# Fitting a minibinder to a Toprim domain

How can a small protein grip a surface that mixes charged side chains with oily patches? Charges are costly to pull out of water without a partner, while nonpolar groups must fit the space available. This is the problem posed by our target, a Toprim domain-containing protein from the TACK group of archaea.

Target sequence: MRASTCRSSPDELRSRLQGLIRELNDEASRGAVVLVEGPRDEAALRAAGYSGPLIKVKALGGRARSLGEILSSEYRKAVLLVDFDREGSKLAVHIRRQLSFYGVEVDVRFRESFFEAFSGEVREVESLRRFTEEGSEGAGFQWI

Starting minibinder, two helices joined by a loop: QSSSSSSEDKELFMTFMMMMFNFMMQEAAEAEENGEFSPELEELLDKAIDAFFDLFDEFLEANQ

Co-folded model of the target and the binder:
Amino acid sequence: MRASTCRSSPDELRSRLQGLIRELNDEASRGAVVLVEGPRDEAALRAAGYSGPLIKVKALGGRARSLGEILSSEYRKAVLLVDFDREGSKLAVHIRRQLSFYGVEVDVRFRESFFEAFSGEVREVESLRRFTEEGSEGAGFQWI
Amino acid sequence: QSSSSSSEDKELFMTFMMMMFNFMMQEAAEAEENGEFSPELEELLDKAIDAFFDLFDEFLEANQ
């Protein structure tokens, strides 16, 4: 059994997060926008160093048509970063449907990379903050 | 039968769950593009997602 020896340390997870954030910023420079659920998710990604465009989809109140119109007119693709839980996954399906109707490319690889790499320990985008220097202040991080 | 290699089993399970979920998202998007996405399909997908997370939670609890 090698579970404990193969589990990423906090420093390894922090390094992975930093690498993924650099890639997110690169995508933003190529016309991507990041979609998250709400303000705490935005704060987590900003604390991790994401500096590109971001839309908080729950602030739109289920107005998926507005999202598609905004994205198709202003961005090349949408990077979907919603929580890996029941609510977030249902939201992800809804968003993927609506953006396909407008022909907007949806990138789910970052969602896959974040949640697969953590082996289920972190399911919420908000919780990524614990792997930043700002988040190390112990702001209620939950391992799940 | 998941009896022994819990860490590797967990990683494989997570990868499989992500793949299955992304397949469902793709199928939902294709139905939307074809004009075939219905409230009935939406309800079915919601239930499928709930069942997937029920299974996921059971797997994690059994493989602590």

All structures and binding outcomes here are predictions, with no measurements behind them. Each variant is compared with the parent, the best design so far. Mutations are always in the 64-residue binder, so residues numbered 80 and above are the target's.

## 1. Position 60, second helix

Is Leu60→Arg a favourable change? It is predicted to be neutral, so the parent stays. Leucine only grazes target Arg123, and arginine puts a like charge nearby. This peripheral position may leave enough room to soften the repulsion.

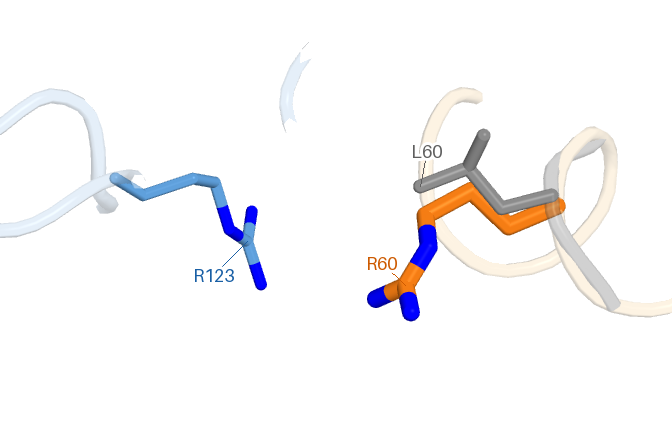
Leu60→Arg beside target Arg123, with the old side chain gray, the new one orange and the target's residues blue. Each close-up shows one of several predicted models, with close polar atoms joined by dashes; a bond that most other predictions lack is treated as absent in the text.

## 2. Position 54, second helix

What does Asp54→Trp do to affinity? It reduces it, in the model. Aspartate forms a salt bridge with target Arg86, which tryptophan hardly touches. Binder Asn22 and Ala29 also lose contacts, and a new bridge from Asp46 to target Lys90 apparently cannot compensate.

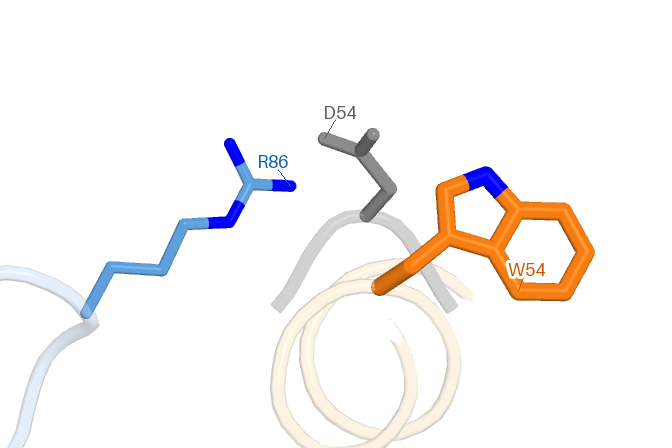
Asp54→Trp beside target Arg86.

## 3. Position 25, first helix

Does binding go down after Met25→Val? Yes, predicted binding falls. Methionine rests against target Ala92 and Val93, whereas valine meets Arg96 instead. The shorter side chain probably cannot reach that nonpolar patch.

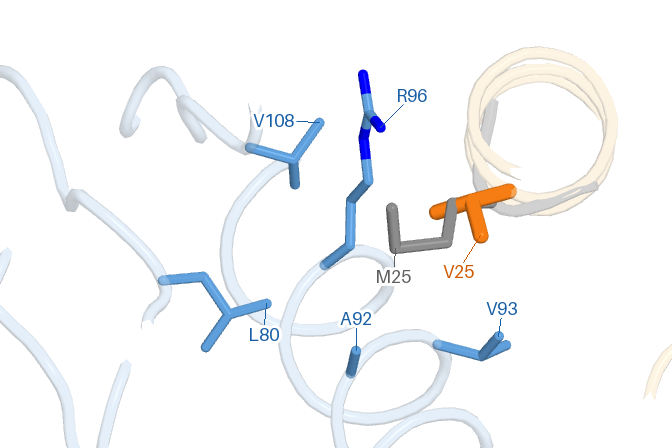
Met25→Val near target Ala92, Val93 and Arg96.

## 4. Position 56, second helix

What would you expect Phe56→Asn to do to binding? It probably weakens it, according to the prediction. The ring lies against target Arg123, while asparagine scarcely reaches it. That loss seems to outweigh a new contact between binder Met14 and target Phe115.

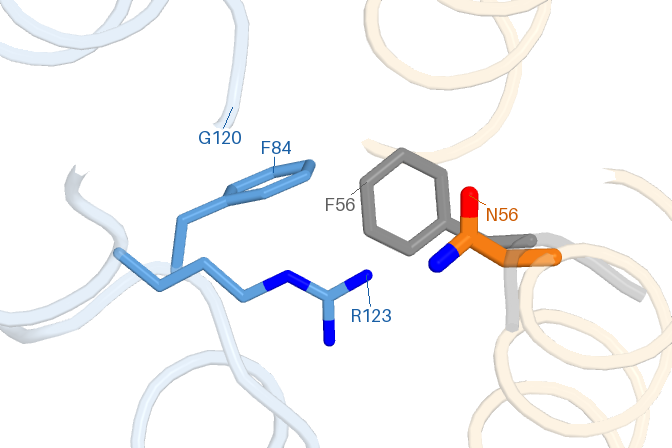
Phe56→Asn near target Phe84, Gly120 and Arg123.

## 5. Position 56 again

Would Phe56→Asp be favourable? It is modelled as neither helpful nor harmful, and is not kept. Aspartate replaces ring packing with a salt bridge to target Arg123, although binder Asp57 loses its own bridge there. Since asparagine is similar in size, charge plausibly makes the difference.

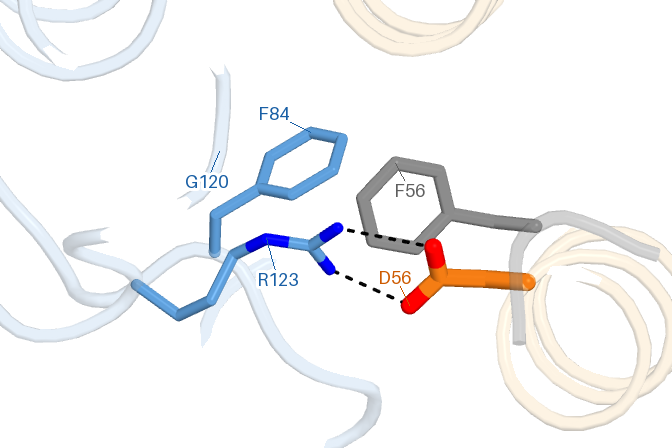
Phe56→Asp near target Phe84, Gly120 and Arg123.

## 6. Position 53, second helix

How does Phe53→Ile affect affinity? It leaves computed affinity about the same, and phenylalanine stays. The ring touches target Phe84, Asp85, Arg86 and Ser89. Isoleucine retains only Asp85 and Arg86, and binder Asp57 loses its bridge to Arg86. Partial nonpolar cover may suffice here.

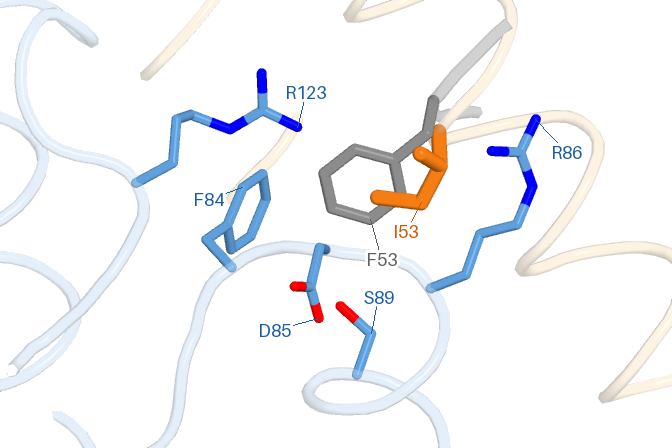
Phe53→Ile near target Phe84, Asp85, Arg86 and Ser89.

## 7. Positions 32, 42, 53 and 57

Does binding fall with Glu32→Gln/Glu42→Lys/Phe53→Gln/Asp57→Glu? Yes, it is predicted to fall sharply. No reliable bound arrangement emerges, so only the old contacts can guide us. Both parent glutamates pair with target Arg97; one is now neutralised and the other reversed. The Phe53 ring also goes, and the acid bridging Arg86 and Arg123 lengthens. No single mutation can be blamed.

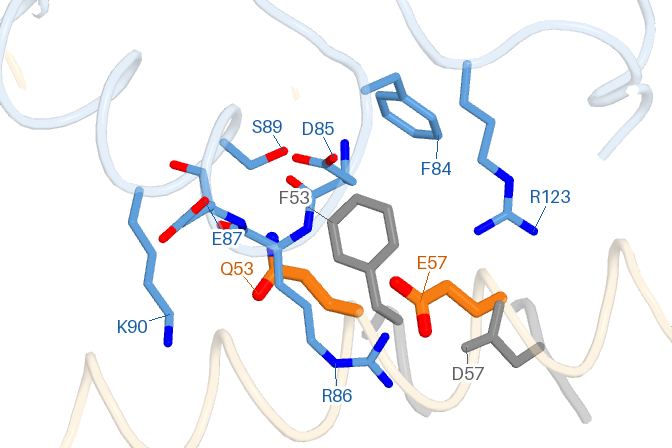
Phe53→Gln/Asp57→Glu laid onto the parent's pose, near target Phe84, Arg86 and Arg123.

## 8. Position 32, first helix

What, if anything, should Glu32→Asp do? It is expected to weaken binding. Glutamate lies along target Arg97 and forms a salt bridge, but aspartate merely brushes it. Binder Met25 also loses Ala92. The charge is unchanged, so reach probably matters.

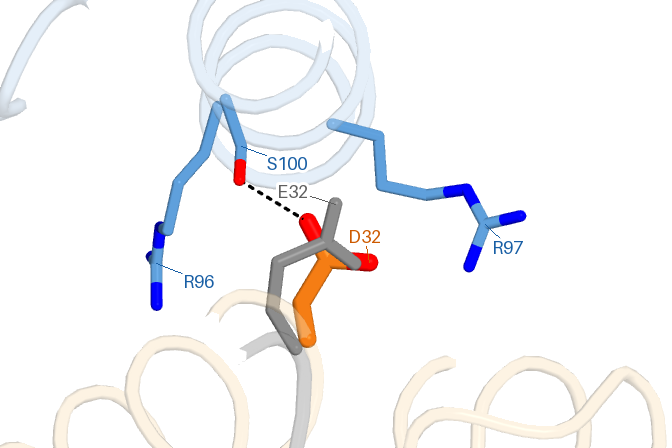
Glu32→Asp near target Arg96, Arg97 and Ser100, with the parent laid onto the new pose.

## 9. Positions 46, 53, 54 and 57

Is Asp46→Gln/Phe53→Asn/Asp54→Glu/Asp57→Val favourable? No, the prediction is strongly unfavourable, and the binder cannot be placed with confidence. In the parent, these acids face target Lys90, Arg86 and Arg123. Stripping negative charge from the second helix, together with the Phe53 ring, may undermine its hold on that basic surface.

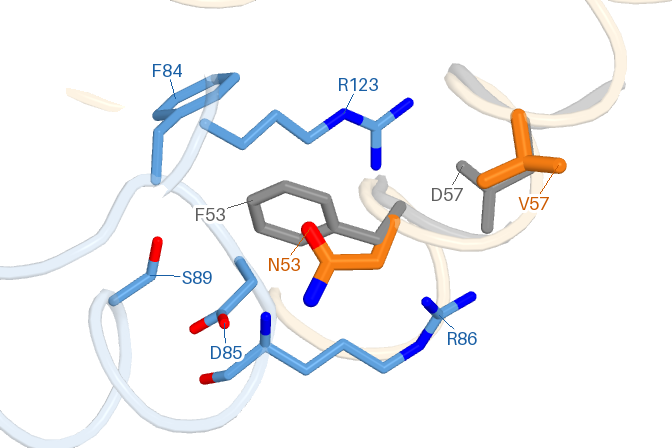
Phe53→Asn/Asp57→Val laid onto the parent's pose, near target Phe84, Arg86 and Arg123.

## 10. Positions 7, 29, 32 and 53

What does Ser7→Gly/Ala29→Met/Glu32→Arg/Phe53→Thr do to affinity? It greatly reduces predicted affinity, leaving the docking uncertain. In the parent, Ser7 has no steady partner, Ala29 touches target Arg96, and Glu32 pairs with Arg97. Charge reversal there and loss of the Phe53 ring are plausible causes, though neither is isolated.

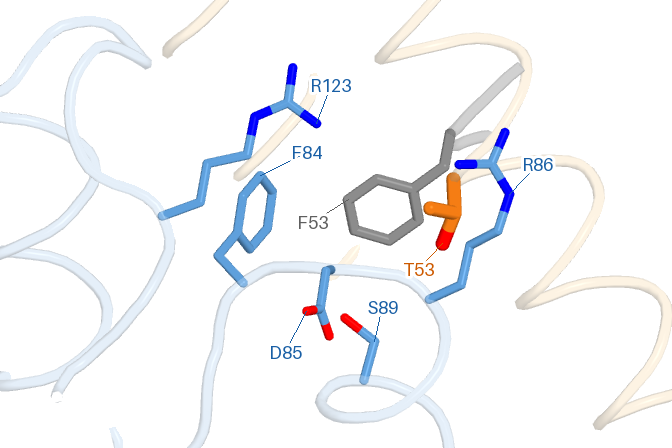
Phe53→Thr laid onto the parent's pose, near target Phe84, Arg86 and Ser89.

## 11. Position 18, first helix

Does binding drop after Met18→Trp? No, it stays level in the model, and the parent remains. Methionine touches target Phe84 and Glu112, while tryptophan covers Phe84, Phe115 and Glu116. The binder shifts, gaining a bridge from Glu32 to Arg96 but losing contacts made by Asn22, Met25 and Ala29. Gains and losses appear to cancel.

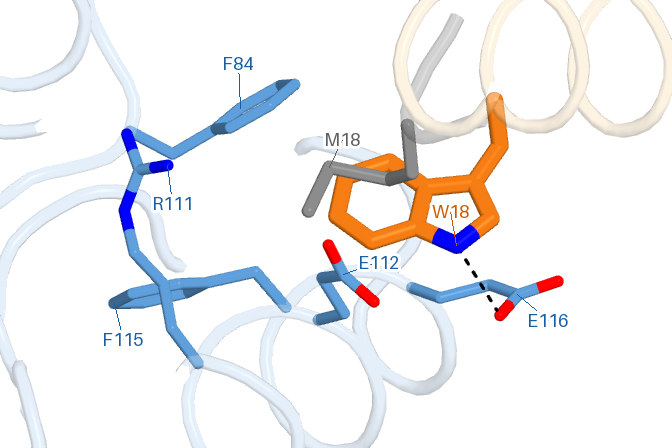
Met18→Trp near target Phe84, Glu112, Phe115 and Glu116.

## 12. Positions 10, 37, 42 and 60

What would you expect from Lys10→Phe/Phe37→Trp/Glu42→Arg/Leu60→Ile? Much weaker binding is predicted, with no trustworthy complex. In the parent, Lys10 hydrogen-bonds to the backbone of target Ser119, while loop residue Phe37 and Glu42 engage Arg97. Phenylalanine's side chain cannot make that hydrogen bond, and Arg42 could repel Arg97, but their effects cannot be separated.

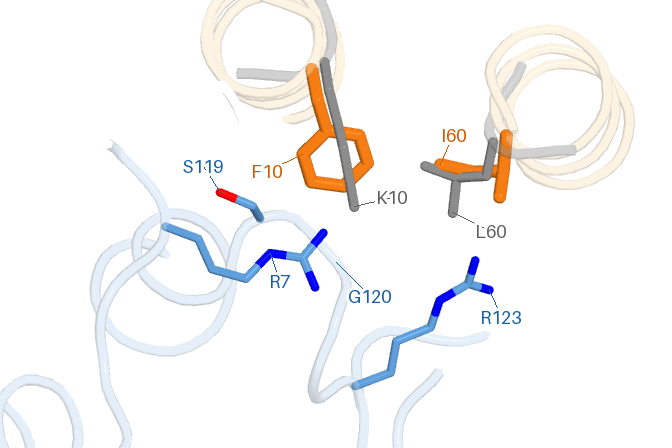
Lys10→Phe/Leu60→Ile laid onto the parent's pose, near target Ser119, Gly120 and Arg123.

## 13. Position 25 again

Is Met25→Leu a favourable change? Yes, it is predicted to be, and this variant becomes the parent. Leucine keeps methionine's contacts with target Ala92 and Val93 and adds Arg96, while binder Met14 gains Phe115. Branching one carbon farther out than valine, leucine seems to combine reach with breadth.

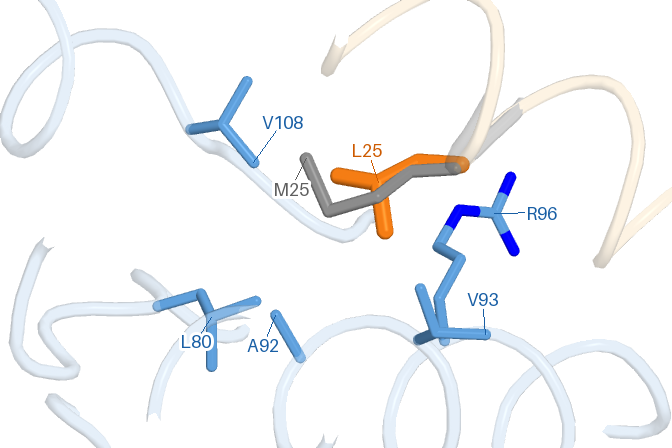
Met25→Leu near target Ala92, Val93 and Arg96.

## 14. Position 46, second helix

How does Asp46→Tyr affect affinity? It lowers computed affinity. Tyrosine keeps aspartate's contact with target Lys90 and adds Val93, but binder Leu25 loses Ala92, Val93 and Arg96. The ring may win its place by displacing a more useful side chain.

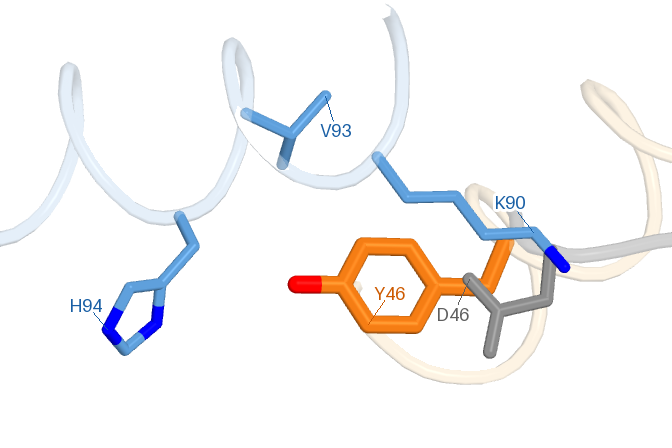
Asp46→Tyr near target Lys90, Val93 and His94.

## 15. Position 18 again

Does binding go down with Met18→Ile? No, predicted binding goes up, and Ile18 joins Leu25 in the parent. Isoleucine gives up target Phe84, keeps Glu112 and adds Phe115 and Glu116. Binder Lys10 gains a salt bridge to Glu121, although Asp50 loses one to Arg86. A compact side chain may reach Phe115 with less disruption than tryptophan.

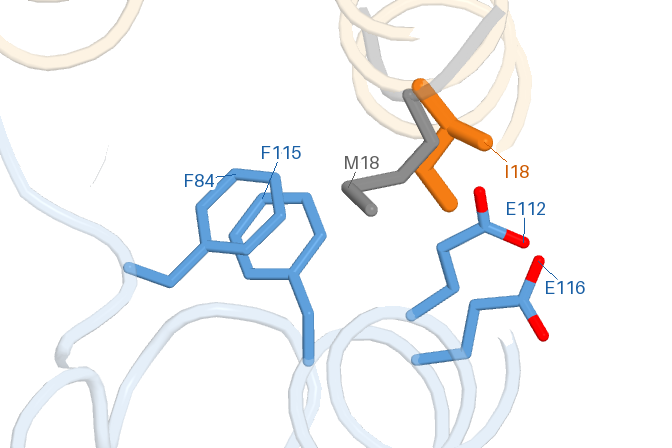
Met18→Ile near target Phe84, Glu112, Phe115 and Glu116.

## 16. Position 21, first helix

What should Phe21→Asn do to binding strength? The model weakens it severely and finds no dependable placement. The parent's ring sits against target Ser89, Ala92 and Arg111. In this parent, a small amide may leave that space poorly filled.

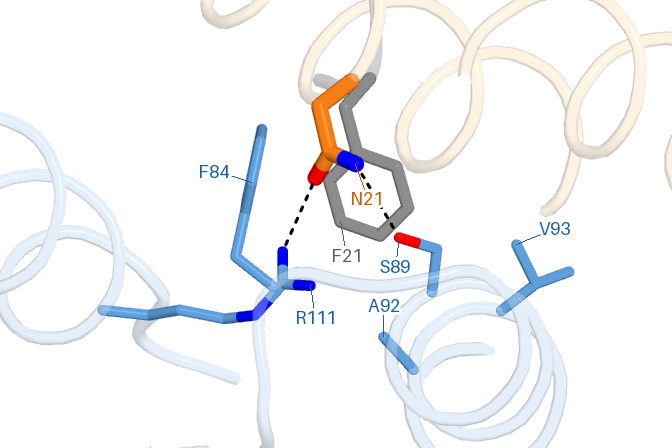
Phe21→Asn near target Ser89, Ala92 and Arg111.

## 17. Position 53 again

Would Phe53→Arg be favourable? No, it is computed to be highly unfavourable, with the bound arrangement unresolved. The parent's ring covers target Phe84, Asp85 and Arg86. Since isoleucine is tolerated in the starting design, positive charge beside Arg86 is a likelier problem than ring loss alone.

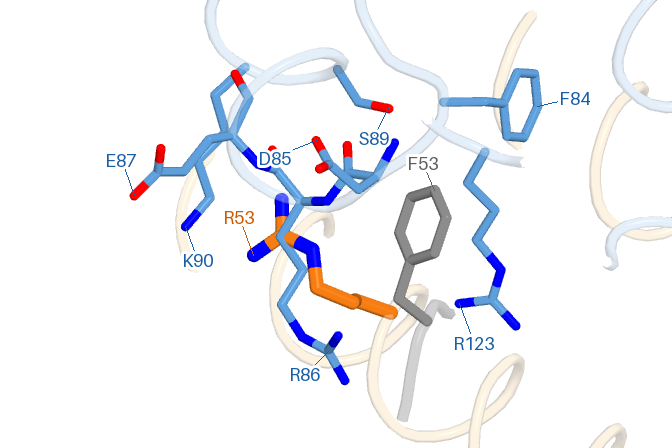
Phe53→Arg laid onto the parent's pose, near target Phe84, Asp85 and Arg86.

## 18. Positions 21, 45, 53 and 61

What does Phe21→Asn/Leu45→Lys/Phe53→Tyr/Glu61→Lys do to affinity? It raises predicted affinity, and all four mutations are kept. Asn21 replaces ring packing with hydrogen bonds to target Ser89 and Arg111. Tyr53 preserves the old ring's contacts and also hydrogen-bonds to Ser89. Binder Met17 and Ile18 gain packing against Phe84. Position 45 still only skims Val93, and position 61 still has no steady partner.

Phe21→Asn alone is predicted to be very damaging, so its effect evidently depends on its company. Tyr53 may help complete a polar network around Ser89, but no variant isolates that contribution.

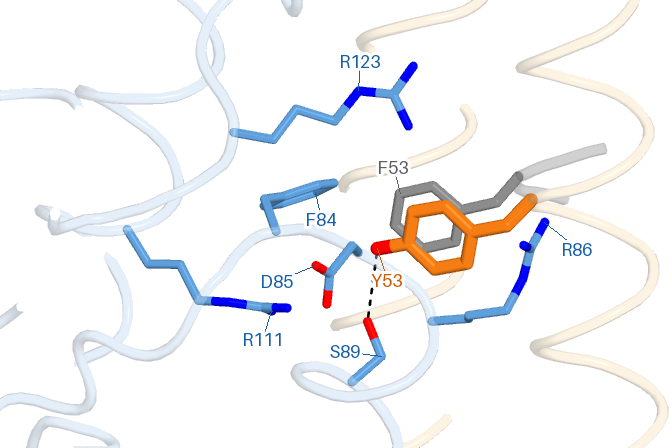
Phe53→Tyr near target Phe84, Arg86, Ser89 and Arg111.

## What this target wants

The best design carries Met18→Ile/Phe21→Asn/Met25→Leu/Leu45→Lys/Phe53→Tyr/Glu61→Lys. Its interface is modelled confidently, and it is predicted to bind far better than the start.

Final sequence: QSSSSSSEDKELFMTFMIMMNNFMLQEAAEAEENGEFSPELEELKDKAIDAFYDLFDEFLKANQ

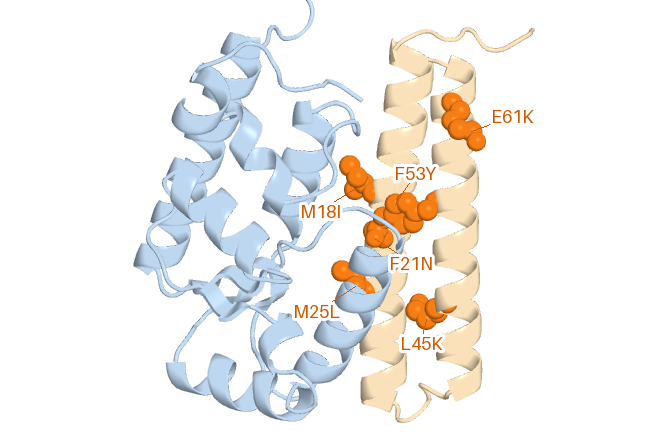
The final complex, with the target pale blue, the binder pale orange and side chains that differ from the start as orange spheres.

The predictions favour acids facing the target's basic residues: binder Glu32 and Glu42 at Arg97, Asp50 at Lys90, Asp54 at Arg86, and Asp57 between Arg86 and Arg123. They also favour medium-sized nonpolar side chains, with Ile18 against target Phe115 and Leu25 across Ala92, Val93 and Arg96.

Binder position 53 suits a ring and tolerates isoleucine, while position 56 can engage target Arg123 with either a ring or an acid. Position 21 suits phenylalanine, with asparagine supported only in the combination that includes Tyr53.

The same predictions argue against shortening positions 25 or 32, placing bulky rings at 46 or 54, and using asparagine at 56 or arginine at 53. They also suggest caution about reversing the charges that face target Arg97.